# Minibinder design against a CopG ribbon-helix-helix domain protein

The surface covered by the binder was mostly helical: a stretch rich in arginine and methionine, a loop carrying a tyrosine, and a further helix presenting valine, leucine and alanine. It belonged to a ribbon-helix-helix CopG domain-containing protein from an Actinomycetes bacterium, and the binder was a 92-residue miniprotein with four helices. All structures and outcomes here were predicted computationally, and none was tested by experiment.

Target sequence: MARAKTVGFAIPEDMLPDLDIVINEFAGGNRSEFLRVAVRHFRSRMMAERMKSIRTQLREERGVRTYTNAEVMALVREAKGKPPLEE

Starting binder: SLEEIREQLLQFLKDLGLSEEEAEDFWDDFLDKLENAGENSESIQEVVDNAAAQVKEFKLKNGSSSDEIVEQVKDFLLAFLDGGIAELEARQ

Modelled complex:
């Protein structure tokens, strides 16, 4: 982790009890840790949505595909750093 | 690129609470099962579904439901398949 900076937030008074509940539930009572948990939670959702968008774009550019086992084998070998299978 | 999708999935799993070793083991197991399915003419979709469902076995603390997490993992695995096959075709 690089440098930490202090930041402030205004929280409505009627939200404070719920804020305390979620800080205790997800961060063991640590307010800074709760913010980190929340950032990771929303970051993971954004990352997953990006994958859906990539898939949508590929279907628009290349058409809907059903994978053959040969295509999958070639991909797995590439991902493992193996030479391509010969035909 | 293939490595970018792998790295993003590993980071996603770590954000969910998996250790780096657990995330790497998940990925390696997925590749092994894909390879086995390809060799034995088994369903690729079943491999994806089963791998994503395995994430329920980890203790997760990110506020999302287990079903939501499984769907999110499927998005990564299917993006790897879609994007990776497209990349290999572009090299041809």
């Amino acid at each position: 982790m690089a440098r930490a900076k202090t930041v402030g937030f205004a929280i409505p008074e009627d939200m404070l009890p719920d804020l305390d509940i979620v800080i205790n539930e997800f961060a063991g009572g640590n307010r800074s840790e709760f913010l980190r948990v929340a950032v990771r939670h929303f970051r993971s959702r954004m990352m997953a949505e990006r994958m859906k968008s990539i898939r949508t774009q590929l279907r628009e550019e290349r058409g809907v595909r059903t994978y053959t086992n040969a295509e999958v084998m070639a991909l797995v070998r590439e991902a493992k750093g193996k030479p391509p299978l010969e035909e | 690129s293939l490595e970018e999708i792998r790295e993003q999935l590993l980071q996603f799993l770590k954000d969910l609470g998996l250790s780096e070793e657990e995330a790497e083991d998940f990925w390696d197991d997925f590749l092994d099962k894909l390879e086995n399915a390809g060799e034995n003419s088994e369903s690729i979709q079943e491999v994806v579904d089963n791998a994503a469902a395995q994430v329920k076995e980890f203790k997760l603390k990110n506020g999302s439901s287990s079903d939501e997490i499984v769907e999110q993992v499927k998005d990564f695995l299917l993006a790897f398949l879609d994007g990776g096959i497209a990349e290999l075709e572009a090299r041809q």

Binder helix 4 ran along the target from M47 to A79, placing D82 against target R55 and Y67. Helix 1 met the region around target R40 to M47, and helix 2 lay along target N69 to K80. Each mutant was built on the baseline, the best design up to that point, and compared with it.

## Q to F at position 8, E to K at 39, G to P at 63

This mutant ranked level with the starting design, which remained the baseline. In binder helix 1, F8 rested against target M47, R50 and M51, which glutamine had only grazed. The loop residue P63 made fuller contact with target F26 and H41, while K39 in helix 2 still met target M73. The added packing brought no net benefit.

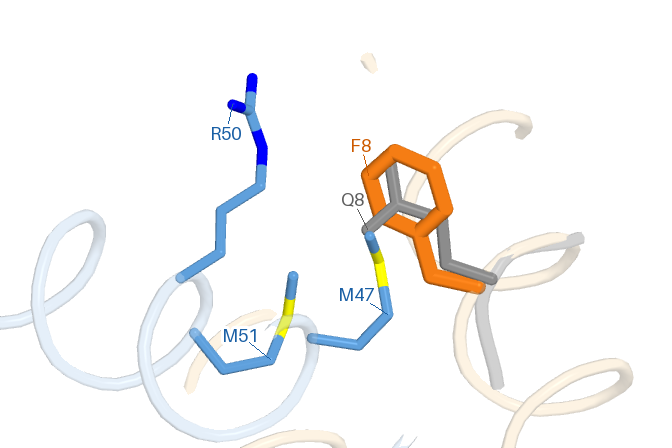
Q to F at position 8 beside target M47, R50 and M51, with the old side chain gray, the new one orange and target residues blue. Only one of the repeated predictions is pictured each time, with dashes for its possible hydrogen bonds; some don't hold up in repeat predictions, and the text doesn't count them.

## G to A at position 38, G to P at 63

The pair was predicted to improve binding and became the baseline. Both glycines had scarcely reached the target. Now A38, in binder helix 2, sat against target N69, V72 and M73, and binder P63 against target F26, V37 and H41, although binder E35 lost its salt bridge to target K82. Replacing glycine adds nonpolar surface and restricts the backbone, and either effect may have helped. Neither substitution was tested alone.

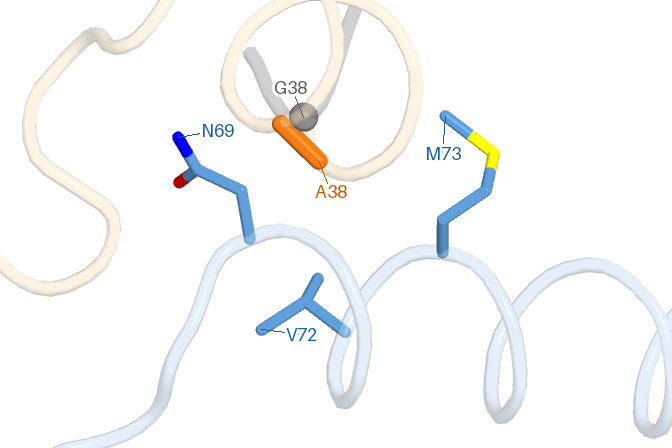
G to A at position 38, with target N69, V72 and M73.

## Q to F at position 8, P to N at 63, D to L at 82

A large predicted loss followed, and the mutant was dropped. In binder helix 4, D82 had formed a salt bridge with target R55 and hydrogen bonded to Y67, whereas leucine offered only packing against target L58 and Y67. Binder N63 also gave up most of the proline's contact, and F8 met target R50 and M51. The missing polar bonds were a plausible cause, though the loop may have contributed.

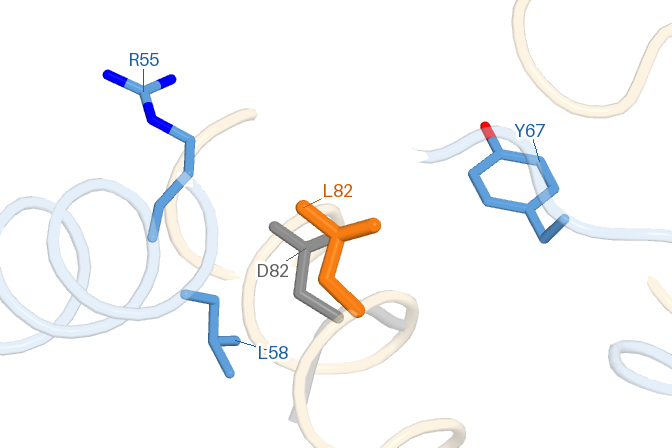
D to L at position 82, with target R55, L58 and Y67.

## D to F at position 82, E to W at 89

This mutant ranked far lower and was not kept. Binder F82 lay against target R55, L58 and Y67 without the aspartate's polar bonds. Farther along helix 4, W89 only brushed target R62, where glutamate had paired with R62 and R65. Both mutants lacking D82 fared badly, suggesting that this arginine-rich patch needed acidic partners, although each carried other substitutions.

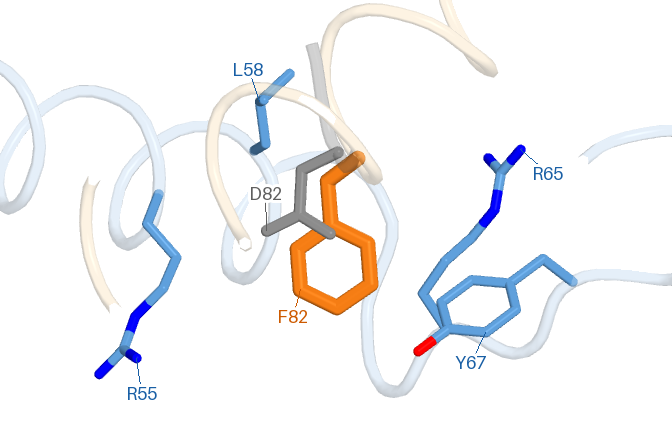
D to F at position 82, with target R55, L58, R65 and Y67.

## D to S at position 15, D to W at 75

Predicted binding was essentially unchanged, so the baseline stood. In binder helix 1, S15 exchanged contact with target R40 and a salt bridge to R43 for a hydrogen bond to S44. In helix 4, W75 leaned on target A48 and K52, which aspartate had touched lightly. The effects may have cancelled, or both may have been small.

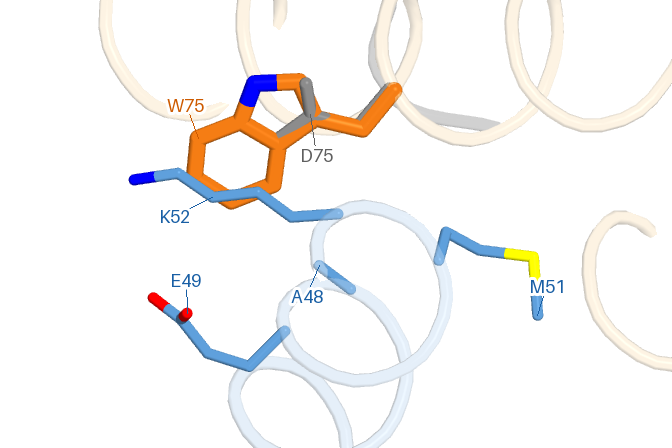
D to W at position 75, with target A48, E49, M51 and K52.

## L to V at position 31, N to D at 62

The ranking hardly moved, and neither substitution was retained. V31, in binder helix 2, reached target A79 and K80 just as leucine had. In the binder loop, D62 kept the hydrogen bond to target H41 but not the one to S44. Largely preserved contacts were consistent with the neutral result.

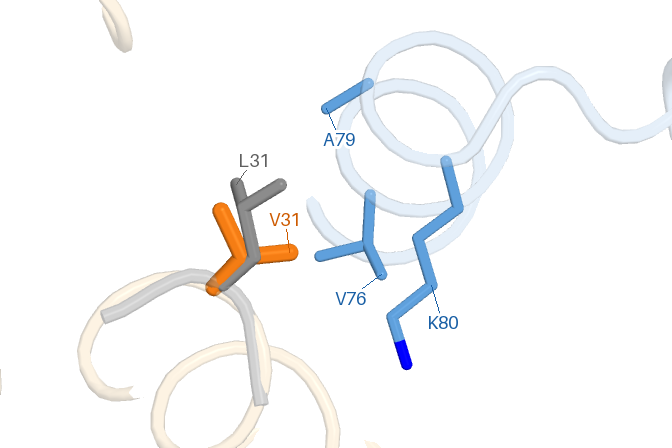
L to V at position 31, with target V76, A79 and K80.

## A to E at position 79, F to W at 80

These helix 4 substitutions gave neither a predicted gain nor a loss and were set aside. Binder E79 kept the alanine's contacts with target M51 and R55 and added a salt bridge to R55. Binder W80 covered target L75 and A79, as phenylalanine had. Since binder D82 already paired with that arginine, another acid may have had little to add.

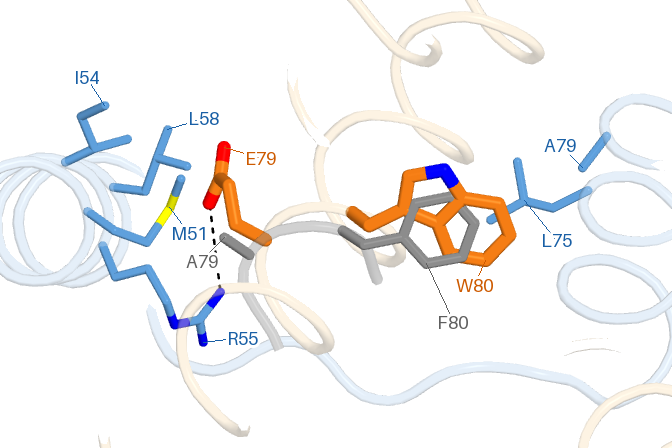
A to E at position 79 and F to W at 80, with target M51, I54, R55, L58, L75 and A79.

## D to Y at position 15, L to E at 31, Q to K at 92

The mutant ranked about the same as the baseline and did not replace it. Binder Y15 spread across target R40, R43, S44 and M47 at the cost of the salt bridge to R43. Binder E31 kept contact with target K80 but lost A79, and the binder's last residue had no lasting target contact in either form. The charge at position 15 again looked replaceable.

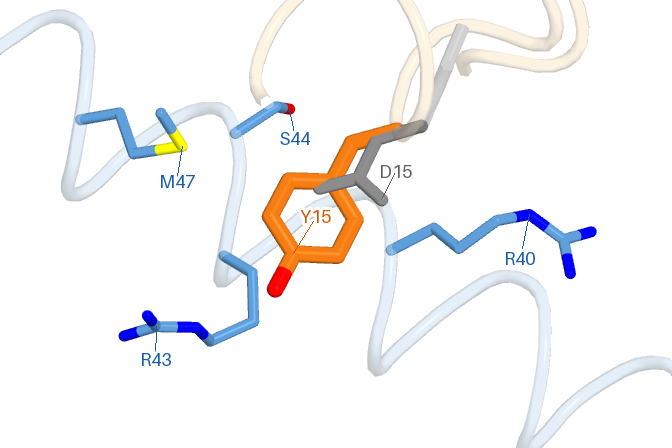
D to Y at position 15, with target R40, R43, S44 and M47.

## E to G at position 39, F to L at 80, I to V at 85

Together these were predicted to impair binding, and they were discarded. Every side chain became smaller. Binder G39 nearly lost contact with target M73. In helix 4, L80 left target A79 and only skimmed L75, while V85 kept target Y67 and E71 but no longer reached L75. Thinner packing along this target helix was a likely explanation, with no single substitution identifiable as the cause.

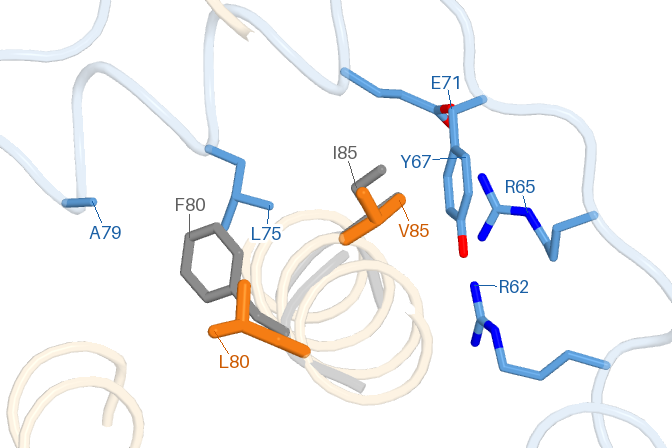
I to V at position 85 and F to L at 80, with target R62, R65, Y67, E71, L75 and A79.

## A to K at position 38, I to V at 85, A to L at 86

The result was a predicted loss, leaving the baseline in place. Binder K38 retained contact with target N69 but not V72 or M73, nonpolar residues that may have suited a methyl group better than a long, charged side chain. Binder V85 again fell short of target L75. Its helix 4 neighbor L86 met target R62, as alanine had, and found no new partner.

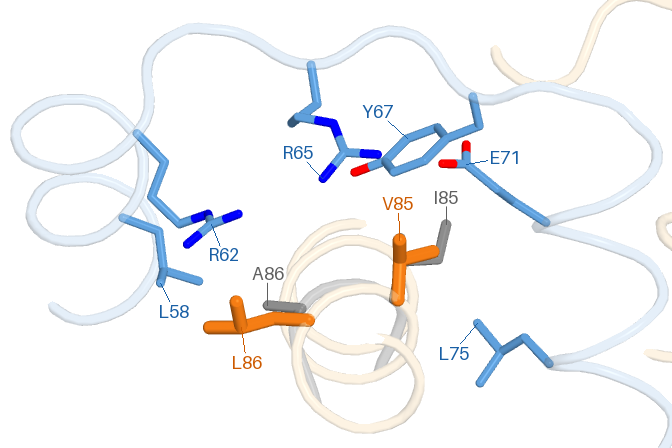
I to V at position 85 and A to L at 86, with target L58, R62, R65, Y67, E71 and L75.

## Q to W at position 8, A to Y at 86

This aromatic pair ranked lower and was not carried forward. Binder W8 pressed against target R50 and M51, where glutamine had made only glancing contact, and binder Y86 added target L58 to the existing contact with R62. The contacts did not explain the loss.

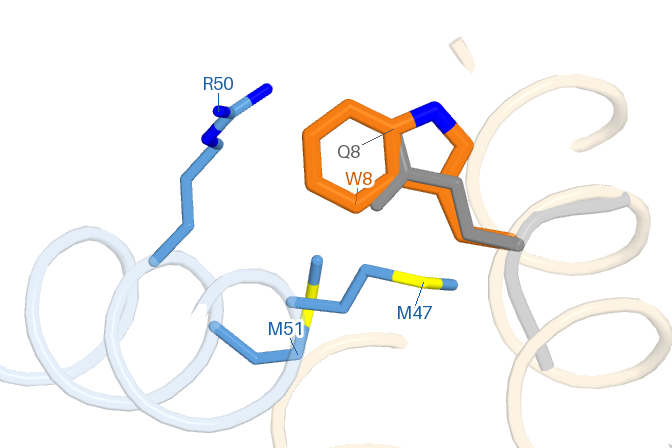
Q to W at position 8, with target M47, R50 and M51.

## I to T at position 44, L to I at 81

A predicted gain made this mutant the new baseline. In binder helix 4, I81 kept the leucine's contact with target Y67 and also reached L75. In helix 3, T44 touched target V72 more lightly than isoleucine had, and elsewhere binder N62 lost its hydrogen bond to target H41. The different branching of I81 may have fitted the nonpolar patch better, but its effect could not be separated from that of T44.

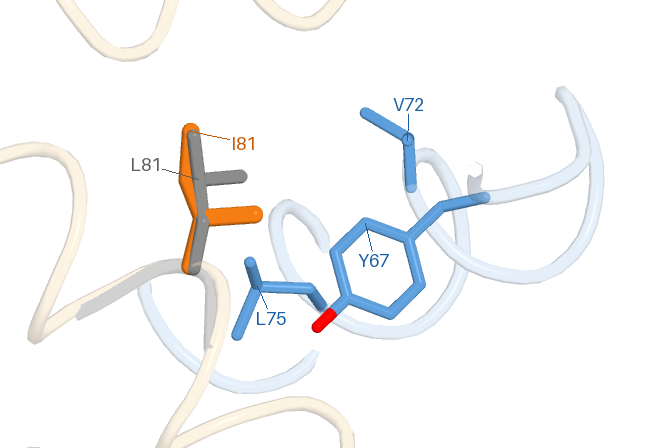
L to I at position 81, with target Y67, V72 and L75.

## L to N at position 16, N to S at 62, S to A at 64

The mutant ranked higher, and all three substitutions entered the baseline. N16, in binder helix 1, came just within reach of target S44, whereas leucine had made no consistent contact. In the binder loop, S62 lost faint contacts with target H41 and S44, and A64 remained marginal at H41. Such minor interface changes left the gain unexplained.

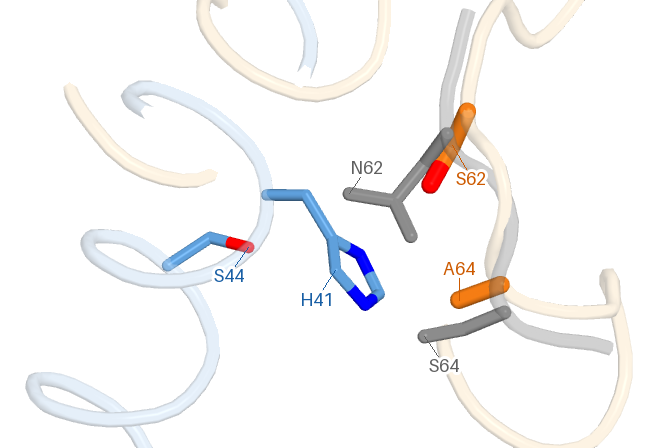
N to S at position 62 and S to A at 64, with target H41 and S44.

## A to Q at position 37, F to Y at 80, I to D at 85

No clear change in binding was predicted, and the baseline was kept. Binder D85 lost the isoleucine's packing with target L75 and sat near the like-charged E71, but it formed salt bridges with target R62 and R65 that may have compensated. Binder Y80 preserved the aromatic contact with target L75 and A79. In helix 2, Q37 shifted a faint contact from target N69 to V72.

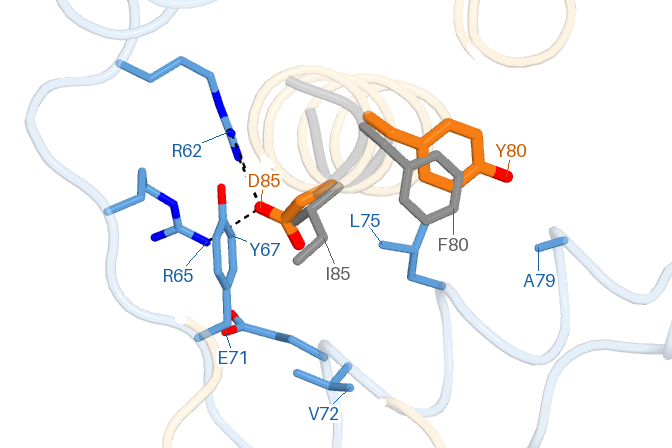
I to D at position 85 and F to Y at 80, with target R62, R65, Y67, E71, V72, L75 and A79.

## L to Y at position 34, F to Y at 80, E to D at 89

This combination ranked alongside the baseline and was not adopted. Each new side chain kept its predecessor's partners: Y34 in binder helix 2 met target V72 and V76, binder Y80 met target L75 and A79, and binder D89 paired with target R62 and R65. The shorter acid apparently sufficed, though it too lay close to target E71.

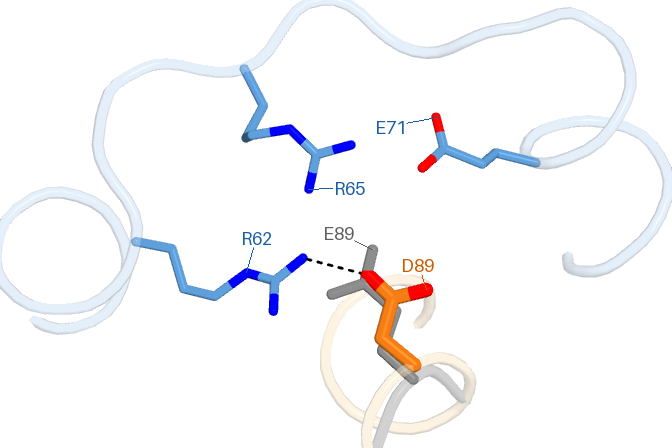
E to D at position 89, with target R62, R65 and E71.

## A to E at position 79, I to Y at 85

The pair was predicted to impair binding and was rejected. Binder Y85 lay against target R65, Y67 and E71 and hydrogen bonded to E71, but lost contact with L75. Binder E79 still met target M51 and R55, this time without a salt bridge. Its earlier tolerance pointed tentatively to the tyrosine, which gave up target L75 without the salt bridges that aspartate had gained.

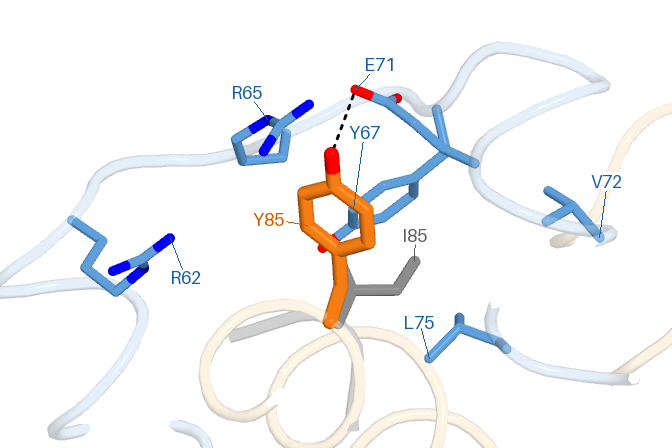
I to Y at position 85, with target R62, R65, Y67, E71, V72 and L75.

## The resulting design

The best design combined L to N at position 16, G to A at 38, I to T at 44, N to S at 62, G to P at 63, S to A at 64 and L to I at 81. It ranked far higher than the start, and its interface was predicted with confidence.

Final binder: SLEEIREQLLQFLKDNGLSEEEAEDFWDDFLDKLENAAENSESTQEVVDNAAAQVKEFKLKSPASSDEIVEQVKDFLLAFIDGGIAELEARQ

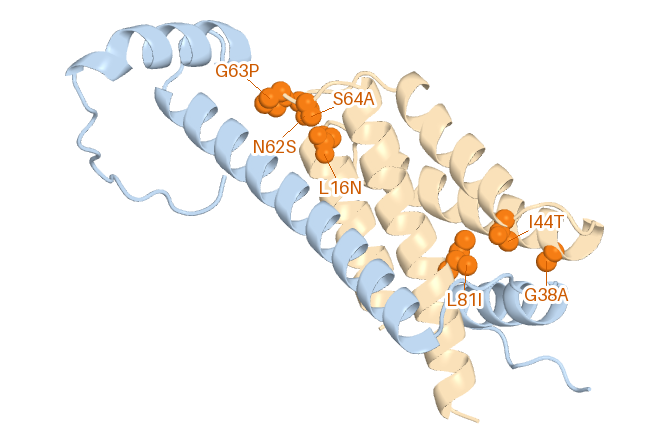
The whole final complex, with the target pale blue, the binder pale orange and side chains that differ from the start as orange spheres.

## What this target wants from a binder

The predictions favored a helix 4 that combined acidic and nonpolar side chains. Binder D82 faced target R55 and Y67, and either acid at position 89 paired with target R62 and R65. Around target L75, the favored binder residues were an aromatic at 80 (F, Y or W) and isoleucine at 81 and 85, with aspartate also tolerated at 85. Binder F12 and F76 covered the region around target M47 but were never varied.

Toward the edges, the predictions favored compact residues: alanine at 38 against target V72 and M73, together with proline at 63 against target F26, V37 and H41. Binder positions 15, 31, 34 and 75 appeared more permissive.

Because substitutions always came in groups, each preference remained an inference. The predictions weighed most heavily against mutants with a hydrophobic residue in place of D82. They also disfavored combinations that thinned the packing on target V72, M73 and L75 without compensation, or that put a bulky side chain at binder position 86.